The target is a penicillinase repressor from Halobacteria, possibly a single domain of it.

Target sequence: MTMRDQIWNAALEQLVAKGKFKAAEVMDELDLSERQRQTVRRTLRQLEEQGWLSRESKQSGIWRLGKKGRMLLNVSEDTIDESRE

Starting nanobody, numbered sequentially: QVQLVESGGGSVQAGGSLRLSCAASGNSFGNIVMGWFRQGPGKEREGVASIRRFDGSTYYTDSVKGRFTISQDNAKNTIYLQMNSLKPEDTAMYFCAGRLLFTSDYLRTSSYDYWGRGTQVTVSS

The two are predicted to dock like this:
């Protein structure tokens, strides 16, 4: 599996459990060091650009499932909102 | 919870074709990876074809390459298996399977979390 696939898997586990995640949680799940932090952040931004993930702003550290992710995984807006709470 | 419902099974003569469908329903994060598995009489369940719905990557066991094609319709949460040039050894119960996470082996039975009830395919000589 690629690093992108591993990052996606860790992110999905957090999204299923809590509806959101921070980059640090993905790094902790994958046992990654600080020198890999930039790679993780770049990967998350690429997934956001592709519509798989979303943030309220580019300054936010909180990631959620994006529109494309919700469509493909058959997850409604109402379901996501309930998970976030 | 995800439900997987197969259809399109039946009986056909060797050399014939069938098209299987698997519709996924339910409110969940499941099925970013889906695949077809089969189990013949007295045999273990084996992977046939799978697809990463994330990017459309496909995987096939060697015995079906060039004869079977897995495809998807993301708007309908459905995958298909087009089976051409069918042989008697293709006779099996065919199962649809799904999973959330990416894996290193997309044809391994133990990698999949959700399973349909199966549809029978019988190929006569």
């Amino acid at each position: 599996m690629t690093m992108r696939d591993q990052i996606w898997n860790a992110a999905l586990e957090q999204l299923v459990a809590k509806g959101k995640f921070k980059a640090a949680e993905v790094m902790d799940e994958l046992d990654l060091s600080e020198r890999q932090r930039q790679t993780v952040r770049r990967t998350l931004r690429q997934l956001e650009e592709q519509g798989w993930l979303s943030r309220e702003s580019k300054q936010s550290g909180i990631w959620r499932l994006g529109k494309k992710g919700r469509m493909l995984l058959n997850v409604s807006e109402d379901t996501i909102d309930e998970s976030r709470e | 919870q995800v439900q997987l419902v197969e259809s399109g099974g039946g009986s056909v003569q060797a050399g014939g074709s069938l098209r299987l469908s698997c519709a996924a329903s339910g409110n969940s994060f499941g099925n970013i990876v889906m695949g077809w598995f089969r189990q013949g009489p007295g045999k273990e369940r084996e992977g046939v074809a799978s697809i990463r719905r994330f990017d459309g990557s496909t995987y096939y066991t060697d015995s079906v390459k060039g004869r079977f094609t897995i495809s998807q319709d993301n708007a309908k949460n459905t995958i298909y298996l087009q089976m051409n040039s069918l042989k008697p050894e293709d006779t099996a119960m065919y199962f649809c399977a799904g999973r959330l996470l990416f894996t290193s082996d997309y044809l391994r039975t133990s990698s999949y979390d959700y399973w349909g009830r199966g549809t029978q395919v019988t190929v006569s000589s």

Every structure and binding outcome here is a computed prediction, not a measurement.

What follows from changing the binder's asparagine 27 to serine, arginine 52 to proline and phenylalanine 102 to tryptophan? Asn27 grazes target Asn74 and Val75, Arg52 forms a salt bridge with target Asp5, and Phe102 rests on target Asp5 and Trp8, its backbone hydrogen-bonded to Asn9.

Prediction: The mutant ranks far lower and cannot be placed reliably. Proline cannot keep the salt bridge, but any of the changes may be responsible.

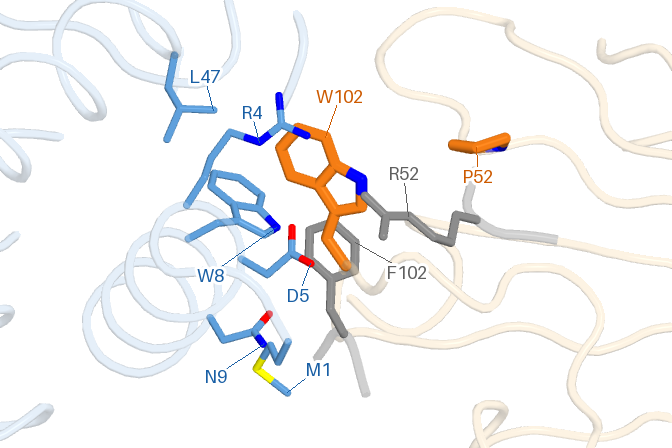
Phenylalanine 102 to tryptophan and arginine 52 to proline near target Asp5 and Trp8, with old side chains gray, new ones orange and target residues blue. Throughout, dashed lines are the polar contacts of just the one model drawn; the text goes by what most predictions agree on, which may be fewer bonds.

How does CDR3 respond to leucine 100 to arginine, leucine 101 to phenylalanine and phenylalanine 102 to leucine? Leu100 touches target Leu12, Leu101 lies against target Asn9, Leu12 and Glu13, and Phe102 sits by target Trp8.

Prediction: The combination is predicted to be neutral and is not kept. Arg100 also reaches target Val16, while the other positions keep their partners.

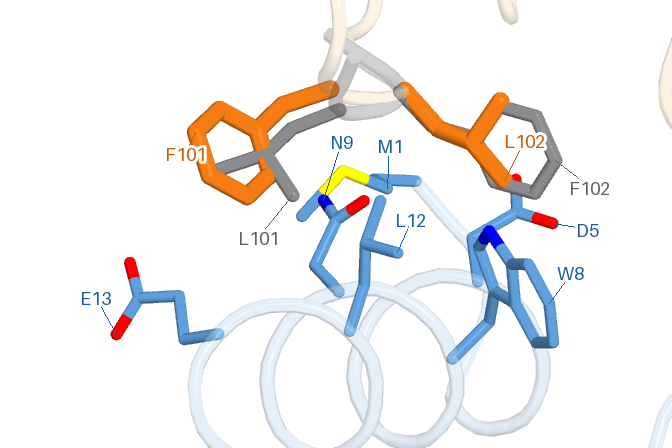
Phenylalanine 102 to leucine and leucine 101 to phenylalanine beside target Trp8, Asn9 and Leu12.

What about phenylalanine 102 to leucine alone, against target Asp5 and Trp8?

Prediction: It comes out ahead and becomes the current lead. Leu102 makes the same contacts, so they do not explain the gain. The other changes in the previous mutant may have offset it.

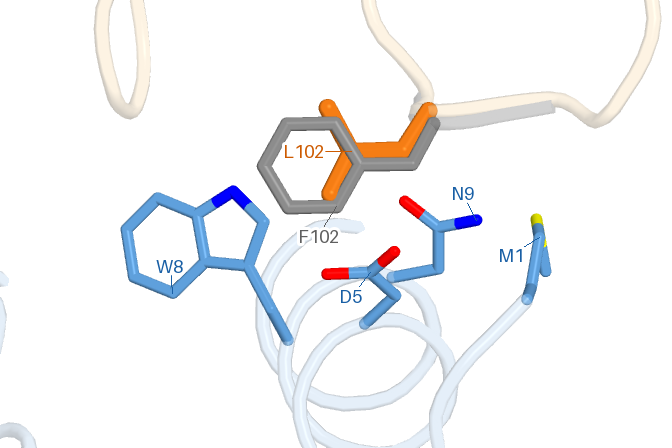
Phenylalanine 102 to leucine beside target Asp5, Trp8 and Asn9.

How do phenylalanine 54 to threonine, leucine 100 to isoleucine and leucine 102 to arginine fare together? Phe54, in CDR2, touches target Arg4, Trp8, Leu47 and Trp52; Leu100 meets target Leu12, and Leu102 target Asp5 and Trp8.

Prediction: This mutant is expected to be a much weaker binder, with no dependable placement. Stripping nonpolar cover from both sides of target Trp8 is a plausible cause.

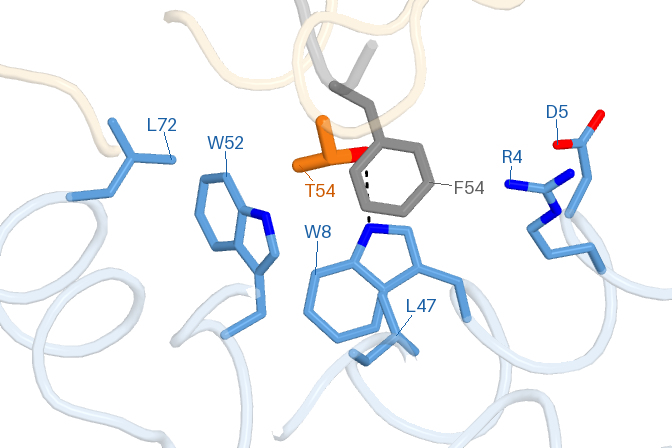
Phenylalanine 54 to threonine among target Trp8, Leu47 and Trp52.

What does isoleucine 32 to histidine do in CDR1, where Ile32 leans on target Leu72 and Leu73?

Prediction: The change is predicted to be beneficial and joins the current lead. His32 touches target Leu73 and Trp8 and hydrogen-bonds to the latter, while binder Leu102 gains contact with target Asn9. Histidine probably suits this spot by offering both a flat ring and a polar partner for tryptophan.

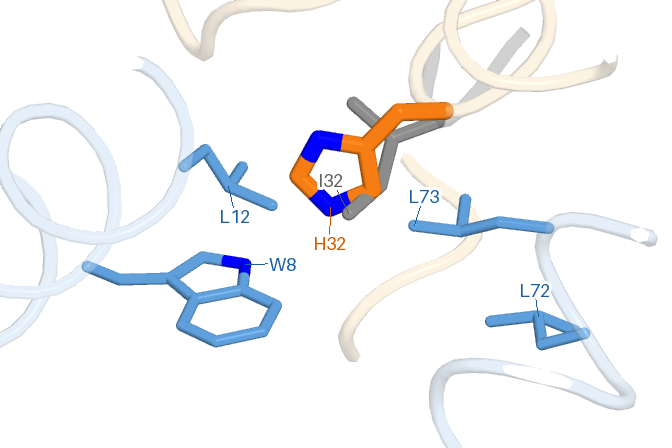
Isoleucine 32 to histidine near target Trp8, Leu72 and Leu73.

What happens with arginine 53 to tyrosine? This CDR2 arginine lies along target Leu72 and hydrogen-bonds to its backbone.

Prediction: The mutant falls far behind in the prediction. Tyr53 touches target Trp52 instead, which apparently cannot make up for losing the hold on Leu72.

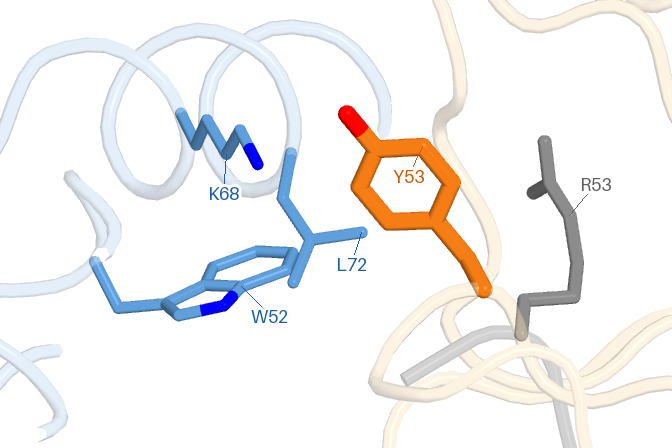
Arginine 53 to tyrosine near target Trp52 and Leu72.

What comes of phenylalanine 29 to tyrosine with leucine 102 to phenylalanine? Phe29 contacts target Val16, Leu73 and Val75, and Leu102 contacts target Asp5, Trp8 and Asn9.

Prediction: The pair ranks higher, and both changes carry forward. Tyr29 adds target Leu12, Leu15 and Leu65, Phe102 retains only the backbone bond to Asn9 while staying on Asp5 and Trp8, and binder Asn77 hydrogen-bonds to target Asn74. Fuller coverage of the hydrophobic patch may help, though neither change is isolated.

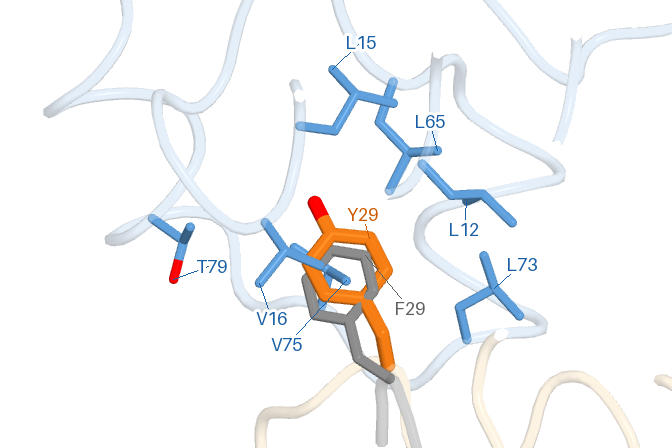
Phenylalanine 29 to tyrosine among target Leu12, Leu15, Val16, Leu65, Leu73 and Val75.

Does leucine 100 to methionine matter, given that Leu100 touches only target Leu12?

Prediction: It ranks about level, so leucine stays. Met100 extends to target Val16, but binder Asn77 loses its hydrogen bond, and the effects may cancel.

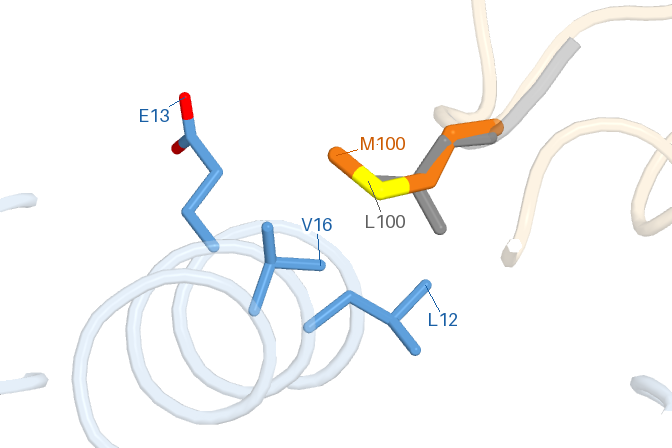
Leucine 100 to methionine beside target Leu12 and Val16.

And leucine 100 to tyrosine, at that same contact with target Leu12?

Prediction: This is predicted to be strongly deleterious. Tyr100 spans target Leu12, Glu13 and Val16, and binder Gly26 replaces Asn77 in bonding to target Asn74. The contacts do not explain the drop, though a rigid ring may fit less easily than a flexible chain.

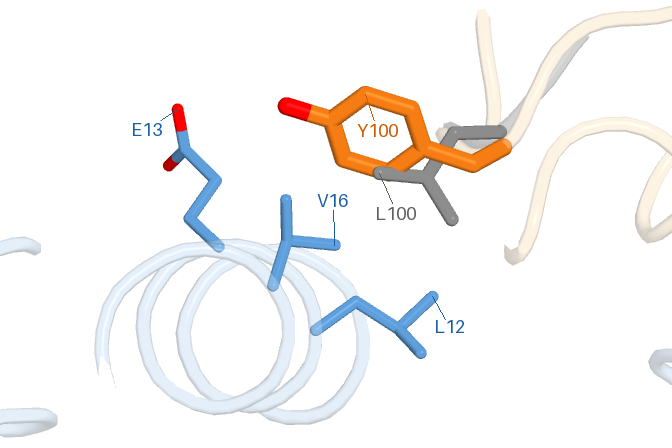
Leucine 100 to tyrosine beside target Leu12, Glu13 and Val16.

What is the effect of serine 28 to leucine, asparagine 31 to serine and phenylalanine 54 to methionine? Ser28 skims target Leu73, Asn74 and Val75, Asn31 hydrogen-bonds to the backbone of target Leu72, and Phe54 meets target Arg4, Trp8, Leu47 and Trp52.

Prediction: The mutant is expected to be a stronger binder and becomes the current lead. Leu28 settles against target Leu73 and Asn74, Ser31 has no lasting contact, and Met54 keeps target Trp8 and Trp52. Binder Tyr29 loses target Leu15, and Asn77 its hydrogen bond. Leucine's added nonpolar surface may outweigh these losses, but the credit cannot be divided.

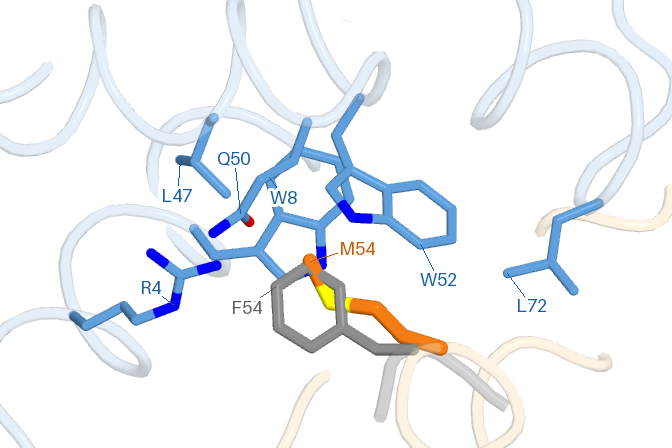
Phenylalanine 54 to methionine near target Trp8, Leu47 and Trp52.

Where do leucine 28 to isoleucine, methionine 54 to phenylalanine and leucine 100 to lysine take the design? Leu28 touches target Leu73 and Asn74, Met54 target Trp8 and Trp52, and Leu100 now target Leu12 and Val16.

Prediction: It comes out far behind, its position on the target uncertain. Phe54 served in earlier leads, so suspicion falls more on isoleucine's branching or lysine's charge, although Arg100 was tolerated in another combination.

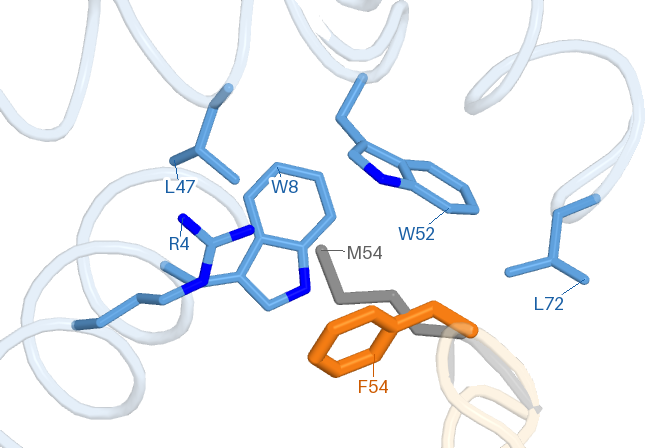
Methionine 54 to phenylalanine near target Trp8 and Trp52, with the mutant overlaid on the earlier pose.

What about tyrosine 29 to methionine with arginine 53 to tyrosine? Tyr29 covers target Leu12, Val16, Leu65, Leu73 and Val75, while Arg53 holds target Leu72.

Prediction: The mutant ranks much lower. The binder shifts: Met29 only brushes target Leu72, Tyr53 meets target Trp52, and binder Leu28 and His32 leave target Leu73. Tyr53 was already costly alone, so methionine's share is unclear.

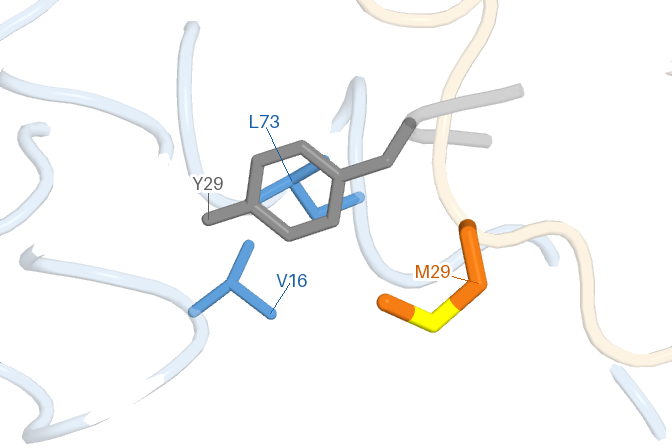
Tyrosine 29 to methionine near target Val16 and Leu73, with the old binder overlaid on the new pose.

How do leucine 28 to methionine, tyrosine 29 to aspartate and arginine 52 to serine fare? Leu28 and Tyr29 adjoin target Leu73, and Arg52 pairs with target Asp5.

Prediction: They are predicted to be highly deleterious, leaving no trustworthy complex. A charge in the hydrophobic patch and the missing salt bridge could each contribute.

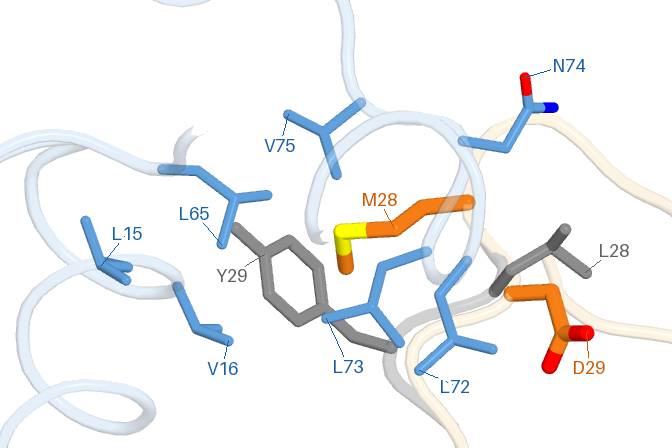
Tyrosine 29 to aspartate and leucine 28 to methionine near target Val16, Leu73 and Asn74, overlaid on the earlier pose.

What results from tyrosine 29 to valine, arginine 53 to threonine and leucine 101 to arginine? Tyr29 fills the patch around target Val16, Arg53 bonds to target Leu72, and Leu101 touches target Asn9 and Glu13.

Prediction: A far weaker binder is expected, and its placement is unresolved. Valine and threonine may be too short to reach their predecessors' partners.

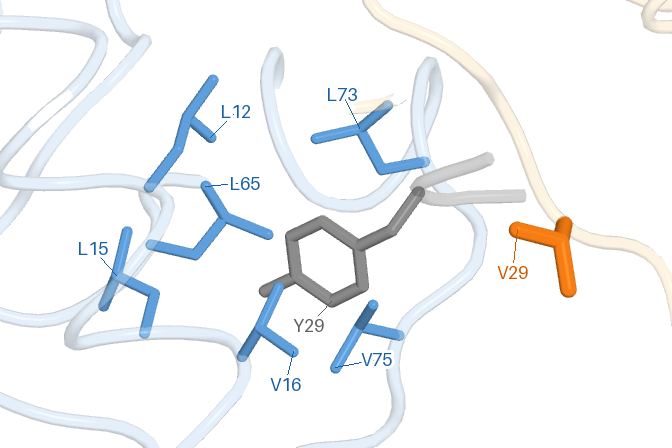
Tyrosine 29 to valine near target Val16, Leu65 and Leu73, overlaid on the earlier pose.

How does arginine 53 to methionine compare, at the contact and hydrogen bond with target Leu72?

Prediction: It ranks far lower, with no reliable binding position. Methionine is long and flexible, but like tyrosine it lacks arginine's guanidinium group, suggesting that this hydrogen-bond donor matters.

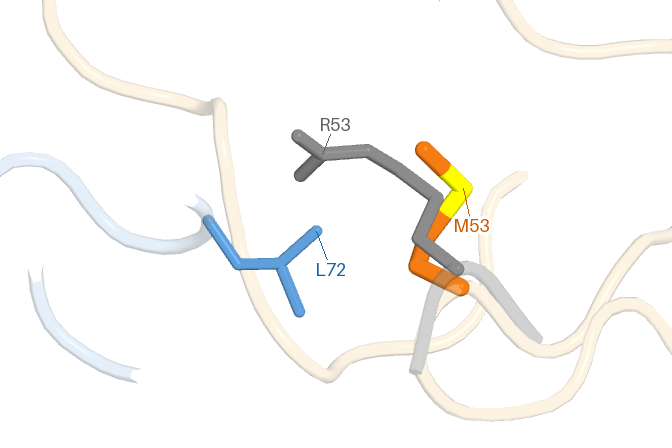
Arginine 53 to methionine beside target Leu72, overlaid on the earlier pose.

What does tyrosine 29 to phenylalanine do in the patch formed by target Leu12, Val16, Leu65, Leu73 and Val75?

Prediction: The change is predicted to be neutral, and Tyr29 stays. Phe29 keeps the same partners, so the ring probably matters more than the hydroxyl.

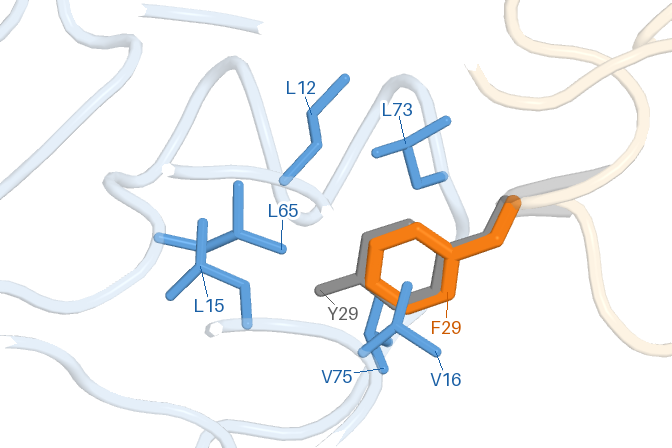
Tyrosine 29 to phenylalanine among target Leu12, Val16, Leu65, Leu73 and Val75.

What follows from arginine 52 to glutamate with leucine 101 to isoleucine? Arg52 bridges to target Asp5, and Leu101 rests on target Asn9 and Glu13.

Prediction: The mutant lands far behind and cannot be positioned with confidence. Glutamate would likely repel target Asp5, though isoleucine may share the blame.

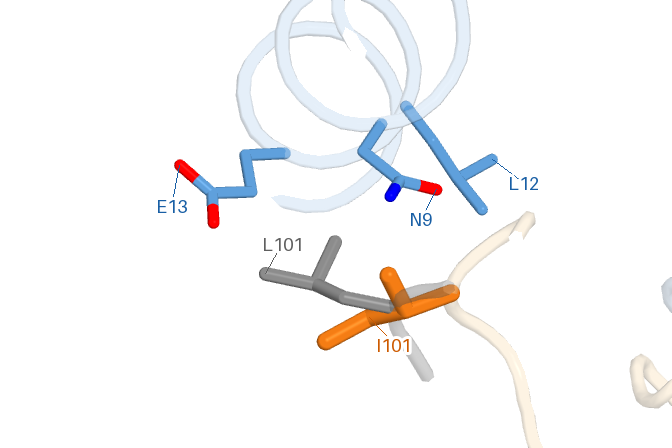
Leucine 101 to isoleucine beside target Asn9, Leu12 and Glu13.

The best design overall is the current lead, carrying Leu28, Tyr29, Ser31, His32 and Met54. It ranks far higher than the start, and its interface is predicted with confidence.

Final sequence: QVQLVESGGGSVQAGGSLRLSCAASGNLYGSHVMGWFRQGPGKEREGVASIRRMDGSTYYTDSVKGRFTISQDNAKNTIYLQMNSLKPEDTAMYFCAGRLLFTSDYLRTSSYDYWGRGTQVTVSS

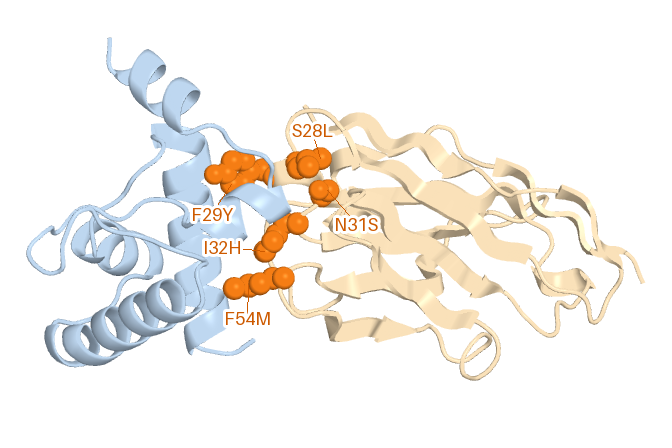
The final complex, with the target pale blue, the binder pale orange and side chains that differ from the start as orange spheres.

The predictions favor a binder that covers this target's nonpolar surface and anchors itself with polar bonds. That means an aromatic ring at binder position 29 for the patch around target Val16 and Leu73, and histidine at 32 to bond with target Trp8. Arginine is favored at 53 for the backbone of target Leu72, and at 52 for target Asp5, although 52 was only changed alongside other positions. Nonpolar side chains complete the interface: leucine at 28 and 101, methionine or phenylalanine at 54, leucine or methionine at 100, and phenylalanine or leucine at 102. The predictions most clearly disfavor replacing Arg53 or putting tyrosine at 100. With less certainty, they also argue against losing the positive charge at 52 or placing a small or charged residue at 29.